Biochemist: An arginine on a helix stands out at this site on the target, a NarL/FixJ family DNA-binding response regulator from Actinomycetes. The binder is a nanobody.

Target sequence: MKRPGPIRVVLVDDHTLFREGLKEVLGTASDIEIVGAGGSGPEAVELTAEHEPDVLLLDVEMPGAGVTATIRQVLGQRPDTQIIVLTMHDDAELVREVLEAGASAYLLKTILRDELLAAVRSVRSSANILLAVSRGTVEQLDRRPPGSGGPGEALTQREREIMILASDALSNQQIASRLHITEATVKRHLTNAYAKLNAVSRVDAIRKAVARRIIPDGRRLSR

Starting nanobody: EVQLVESGGGLVQPGRSLTLSCAASGFPFLLNLMGWYRQAPGKQRELVAAILLGKINYADSVKGRFTISRDNAKNSIYLQMNSLRPEDTALYYCAKLRRFGGDLLPGPSPAYWGQGTQVTVSS

The predicted pose of the binder on its target:
């Protein structure tokens, strides 16, 4: 087997200043070559198909389908491309969903330049998934997400957040989009919240949560 | 450094159950794609089940009968095998896997294997 040439990277981030900073950082390494750059999920899919990179650096907040849909589309065309998600979001549920979709790394944008370079070099050859997130986020990954929420148990911060969005008449799909998680994950949180509220429906859950002052009182009549 | 130690194999009658265990050490367990493979006599090694965090993938031949699980506190994965049939007779391997494609598709090769534990299903 012959040695590889430089690591070929596509980077996709819709924030122009950060994208140019990434080009500068990666450009300092003679073993890394940027072969394409874009600013959207559809561009990530297009550039990956066109350039066949070793590594895709992918931001979470971009126009188009959500990050997990983009990951699946890329890997459907290029199953051996290594995807590094680079983001400001330190959220265990997003980490879980991104990794389960097939990403090779999840790194906070607070990562040091040498750590970013090391991650790019490592994901091509390593069997290990890489994380650069807070300790609290790692601990949440270790915990079993659903469990048995029962009546009287308090809503988690995420369950409360989702209930607030539901009380503002957002659909499960809209909530999922807003929080950068899947609709299935939203449904799971709602199911846990209903159990904790002893509620039999979405409307019942919202009514009980408002009545108990768990979420703010609505402004408009619920439908 | 990486060690994968399988246990729980044995001889059982058709229709019965077994639970296989794999104790892992020498790597961060939580973030690793883990799985079970099996190799029947004269056949190629095949994926049985894979797990990453909460996502699971089963081979079609075992869906509904086998359950993979993990216990992060013990750095272990398990394979509960119900309704065993003679065609389940194989050497079962615990493996640390490489990612390939999305949704836990098997990669070209696993990174590490255990020594395996024999399961024999016969009258």
């Amino acid at each position: 087997m012959k040695r590889p040439g430089p690591i070929r990277v596509v980077l996709v981030d819709d924030h122009t200043l950060f994208r140019e900073g990434l080009k500068e950082v990666l450009g300092t390494a003679s073993d890394i070559e940027i072969v394409g750059a874009g600013g959207s999920g559809p561009e990530a899919v297009e550039l990956t198909a066109e350039h066949e990179p070793d590594v895709l650096l992918l931001d979470v907040e971009m126009p188009g389908a959500g990050v997990t849909a983009t990951i699946r589309q890329v890997l459907g065309q290029r199953p051996d491309t290594q995807i590094i998600v680079l983001t400001m979001h330190d959220d265990a549920e997003l980490v879980r969903e991104v990794l389960e979709a097939g990403a090779s790394a999840y790194l906070l944008k607070t990562i040091l330049r040498d750590e970013l370079l090391a991650a790019v070099r490592s994901v091509r050859s390593s069997a290990n998934i890489l994380l650069a997130v807070s300790r609290g986020t790692v601990e949440q990954l270790d915990r079993r997400p659903p469990g048995s929420g029962g009546p009287g148990e308090a809503l988690t911060q995420r369950e409360r957040e989702i209930m607030i969005l539901a009380s503002d008449a957002l659909s499960n799909q809209q909530i999922a989009s807003r929080l950068h998680i899947t609709e299935a994950t939203v449904k799971r949180h709602l199911t846990n919240a209903y159990a904790k509220l002893n509620a039999v429906s979405r409307v019942d859950a919202i009514r009980k949560a408002v009545a108990r002052r768990i979420i703010p009182d609505g402004r408009r009549l619920s439908r | 450094e990486v060690q994968l130690v399988e246990s729980g194999g044995g001889l059982v009658q058709p229709g019965r159950s077994l639970t296989l265990s794999c104790a892992a050490s020498g790597f961060p367990f939580l973030l690793n794609l883990m799985g079970w493979y099996r190799q029947a006599p004269g056949k190629q090694r095949e994926l049985v089940a894979a797990i990453l965090l909460g996502k699971i993938n089963y081979a079609d031949s075992v869906k509904g009968r086998f359950t993979i699980s993990r216990d992060n506190a013990k750095n272990s994965i398990y394979l509960q095998m119900n309704s065993l049939r003679p065609e389940d007779t194989a050497l079962y391997y615990c493996a640390k896997l490489r990612r390939f494609g999305g949704d836990l598709l098997p990669g070209p090769s696993p990174a590490y294997w255990g020594q395996g534990t024999q399961v024999t299903v016969s009258s």

How should I read the mutants?

Structural biologist: Structures and outcomes alike are computed, so each verdict reflects a predicted interface score and no measured affinity. Each nanobody mutant is compared with the baseline, the best design so far. Numbering runs sequentially along each chain, without an antibody scheme.

Biochemist: What does R99L do in CDR3?

Structural biologist: It is predicted to impair binding severely. The binder's R99 hydrogen-bonds to the target backbone at P79, T81 and G102. Leucine's side chain cannot donate those bonds, which may explain why the mutant has no reliable pose.

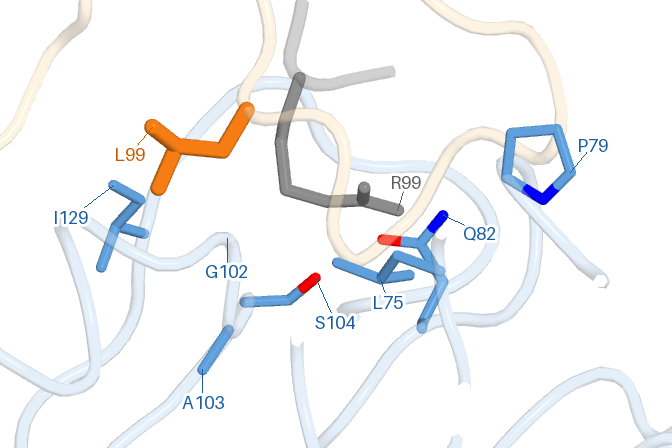
R99L overlaid on the baseline pose, with the old side chain gray, the new one orange, and target residues including P79 and G102 blue. Here and below, any dashes link polar atoms that lie close in one sampled model; the description keeps to bonds found in a majority of the models.

Biochemist: And D103E, in the same loop?

Structural biologist: That is far inferior by the score. The binder's D103 forms a salt bridge with the target's arginine, R72. Glutamate keeps the charge, yet placement becomes uncertain, suggesting that side-chain length matters too.

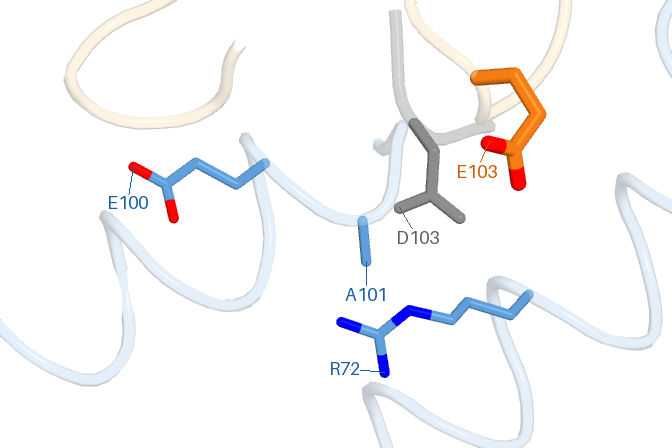
D103E beside target R72, E100 and A101.

Biochemist: What about L30R+R99W?

Structural biologist: The pair is much less likely to bind, by the model, and docks unconvincingly. In CDR1, L30 normally rests against target L141 and D142, while tryptophan probably cannot reproduce R99's hydrogen bonds. Neither mutation can be blamed separately.

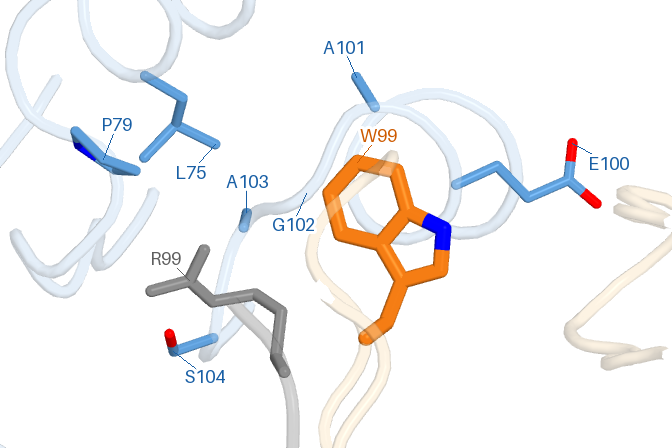
R99W overlaid on the baseline pose near target P79, G102 and S104.

Biochemist: How does K55Y fare in CDR2?

Structural biologist: It is a much poorer predicted binder. The binder's K55 lies against target E100 and makes a backbone hydrogen bond to it. Tyrosine removes a positive charge near target R72, but no dependable pose emerges. Perhaps lysine's fit beside the acidic E100 outweighs that repulsion.

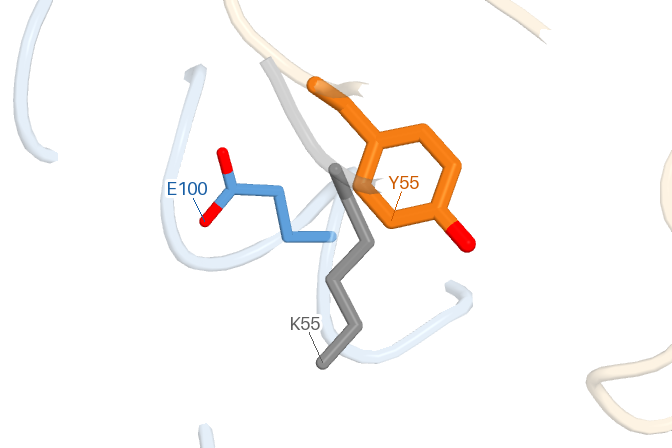
K55Y beside target E100.

Biochemist: And K55N+L97M?

Structural biologist: This mutant is also far inferior by the score, with an unsettled pose. Asparagine shortens the side chain facing target E100, whereas CDR3's L97 only grazes target A127. Position 55 is a plausible cause, but it is not isolated.

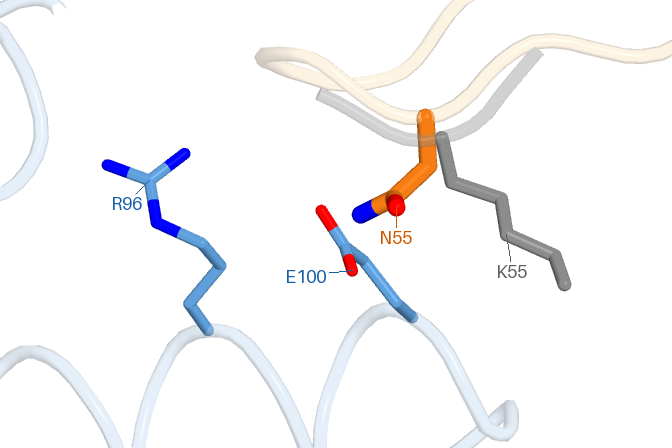
K55N overlaid on the baseline pose near target R96 and E100.

Biochemist: What happens with L31I in CDR1?

Structural biologist: It is predicted to improve binding and becomes the baseline. Leucine contacts target L131, while isoleucine also reaches target L99 and I129. Branching closer to the backbone apparently fits this hydrophobic patch better.

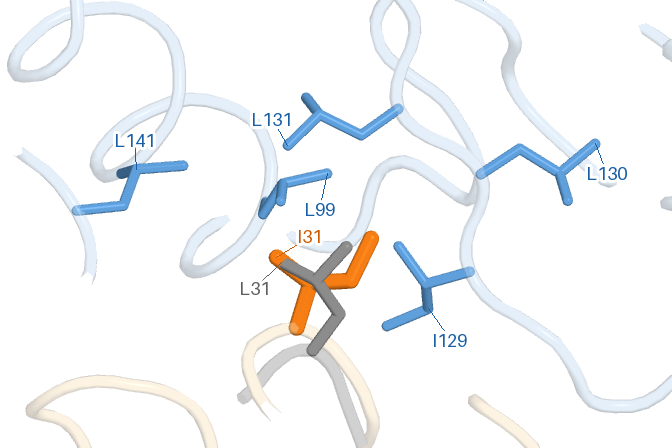
L31I among target L99, I129 and L131.

Biochemist: On that background, what does D103S do?

Structural biologist: It gives a poorer predicted binder. Aspartate has the salt bridge to target R72 and a backbone hydrogen bond with target A101, while serine holds no consistent contact. The binder's R99 also loses bonds to target P79, T81 and S104, gaining one to the backbone of target L99. The bridge may therefore help position the whole loop.

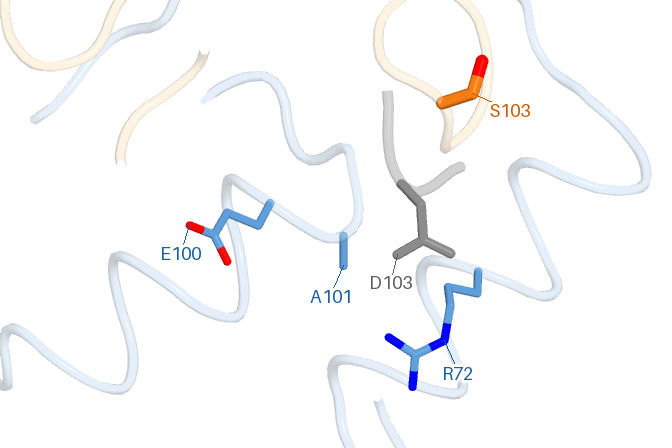
D103S beside target R72 and A101.

Biochemist: And F100L in CDR3?

Structural biologist: By the model, it is far less likely to bind. Phenylalanine lies against target P79 and D80, which leucine scarcely reaches. The binder's R99 trades its bonds to the target backbone at P79, T81 and G102 for one at L99. The broad ring seems to brace its neighbor.

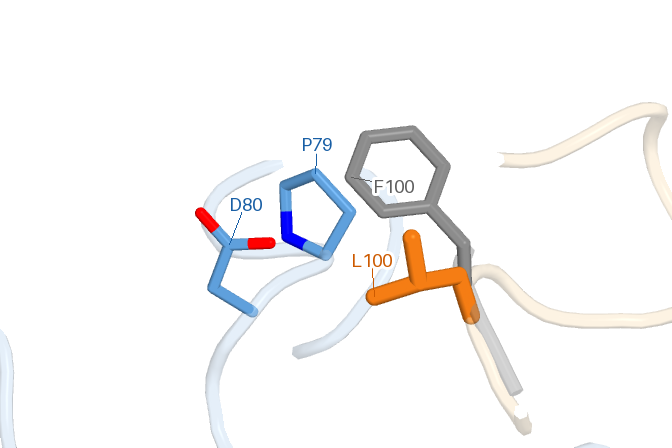
F100L beside target P79 and D80.

Biochemist: What about L104Y, further along CDR3?

Structural biologist: Predicted binding is greatly impaired. The leucine only brushes target E100, yet the tyrosine mutant cannot be placed reliably. The contacts do not explain this.

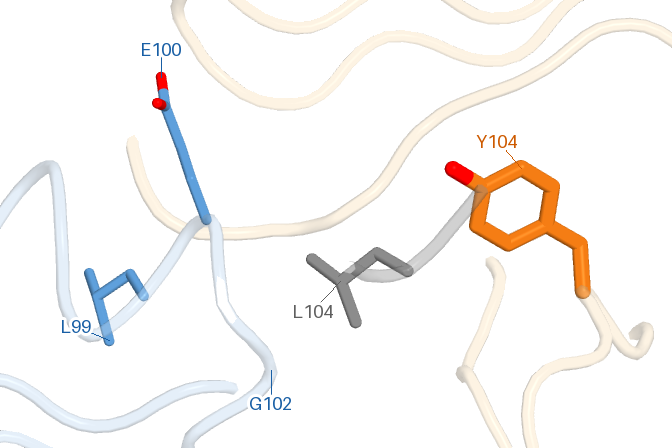
L104Y overlaid on the baseline pose near target L99, E100 and G102.

Biochemist: How does D103R compare?

Structural biologist: It is far inferior by the score, without a credible pose. The salt-bridge partner of target R72 becomes another positive residue, so attraction presumably turns to repulsion.

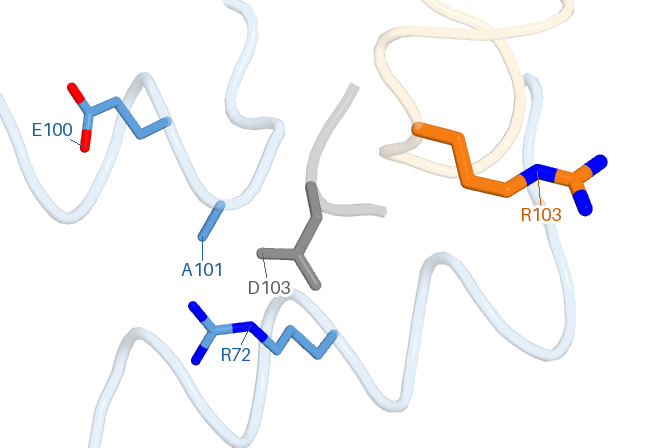
D103R overlaid on the baseline pose near target R72 and A101.

Biochemist: What does K55Y do with I31 present?

Structural biologist: It is again a much poorer predicted binder. Lysine still lies against target E100 in the baseline, and tyrosine again leaves the docking uncertain. The CDR1 mutation does not compensate.

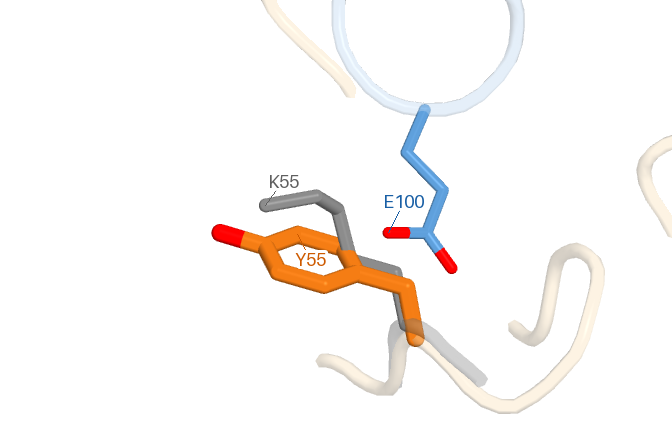
K55Y overlaid on the baseline pose near target E100.

Biochemist: And F27Q in CDR1?

Structural biologist: Binding becomes much less likely, by the model, and no pose is trustworthy. The binder's F27 hardly meets target N128, so interface contacts offer little explanation. The ring might instead support CDR1's own shape.

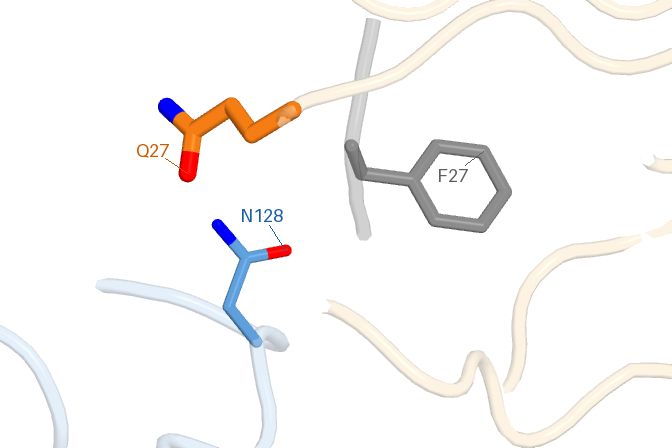
F27Q overlaid on the baseline pose near target N128.

Biochemist: What about D103V?

Structural biologist: It is predicted to impair binding sharply, leaving no well-defined complex. Valine cannot form a salt bridge with target R72. Taken with glutamate, serine and arginine, this suggests that the position needs both negative charge and short reach.

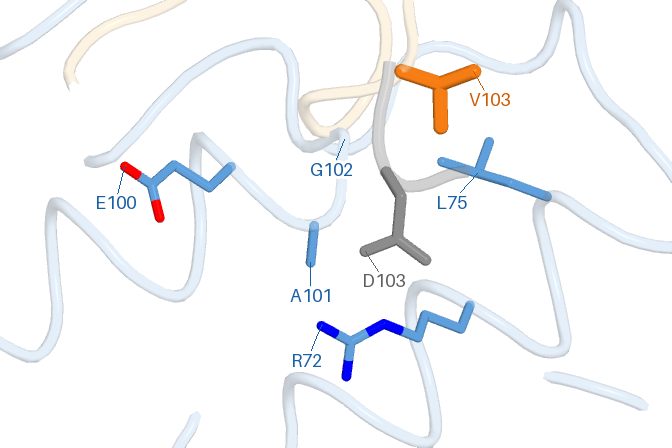
D103V overlaid on the baseline pose near target R72, L75 and A101.

Biochemist: How does L53V fare in CDR2?

Structural biologist: By the score, it is far inferior. Leucine nestles against target R96 and L99, whereas the valine mutant has no secure placement. Valine is hydrophobic too, but may be too short to span that surface.

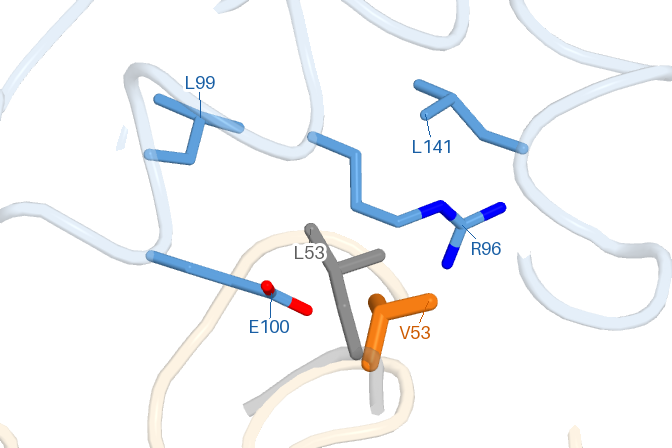
L53V overlaid on the baseline pose near target R96 and L99.

Biochemist: And G54S+F100Y?

Structural biologist: This is a better predicted binder, and both mutations enter the baseline. In CDR2, S54 keeps glycine's backbone hydrogen bond to target E100, adds one from its hydroxyl, and touches target P145. The binder's Y100 preserves the ring's contact with target P79 and D80. The added bond could explain the gain, but neither mutation appears alone.

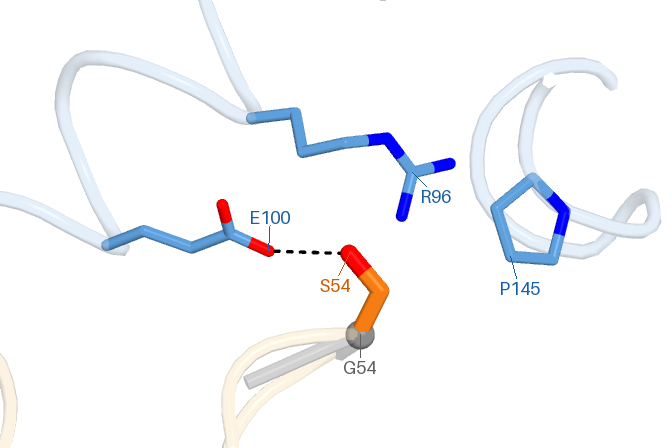
G54S beside target R96, E100 and P145.

Biochemist: What does K55R+D103R do?

Structural biologist: It is much less likely to bind, by the model. The binder's R55 stays against target E100 and bonds to its backbone, but R103 loses aspartate's links to target R72 and A101. Elsewhere, binder L52 leaves target L99, while binder R98 gains contact with target A127. D103R is the likelier cause, given its earlier result alone.

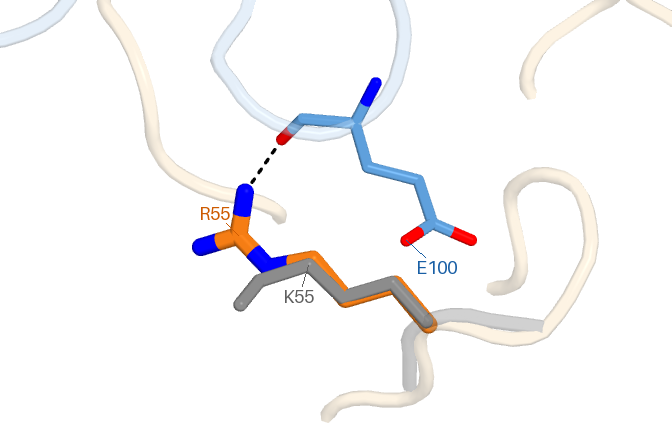
K55R beside target E100.

Biochemist: And I31Q?

Structural biologist: It is superior by the score and becomes the baseline. Glutamine gives up isoleucine's contacts with target L99 and L130, keeps those with I129 and L131, and hydrogen-bonds to the I129 backbone. Its amide apparently suits the polar backbone of this otherwise hydrophobic stretch.

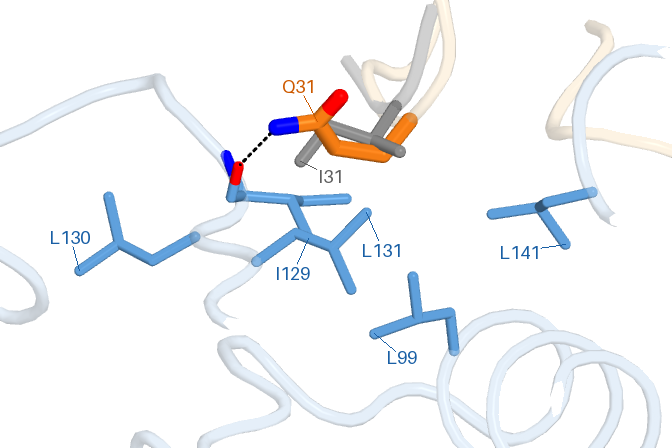
I31Q among target L99, I129, L130 and L131.

Biochemist: Which design is best overall?

Structural biologist: The one carrying L31Q+G54S+F100Y, which is far superior to the start by the score and has a confidently predicted interface.

Its sequence: EVQLVESGGGLVQPGRSLTLSCAASGFPFLQNLMGWYRQAPGKQRELVAAILLSKINYADSVKGRFTISRDNAKNSIYLQMNSLRPEDTALYYCAKLRRYGGDLLPGPSPAYWGQGTQVTVSS

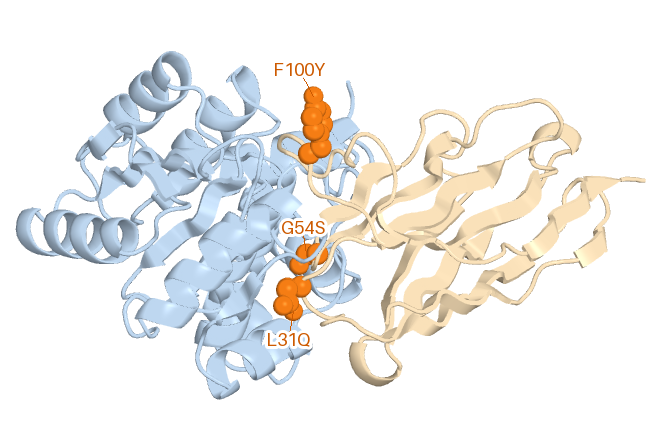
The whole final complex, with the target pale blue, the binder pale orange, and side chains that differ from the start as orange spheres.

Biochemist: So what does this target want from a binder?

Structural biologist: In CDR3, the predictions favor arginine at 99 to bond with the target backbone, an aromatic ring at 100 against target P79 and D80, and aspartate at 103 opposite target R72. In CDR2, they favor leucine at 53 against target R96 and L99, with lysine at 55 and serine at 54 beside target E100, though serine's support comes only alongside F100Y. In CDR1, they favor glutamine at 31, combining packing with a bond to the target backbone.

They disfavor changing the charge or length of binder D103, shortening L53, putting leucine at 99 or 100, or putting tyrosine at 55. They also argue against treating binder F27 and L104 as free to change merely because these make so little contact with the target.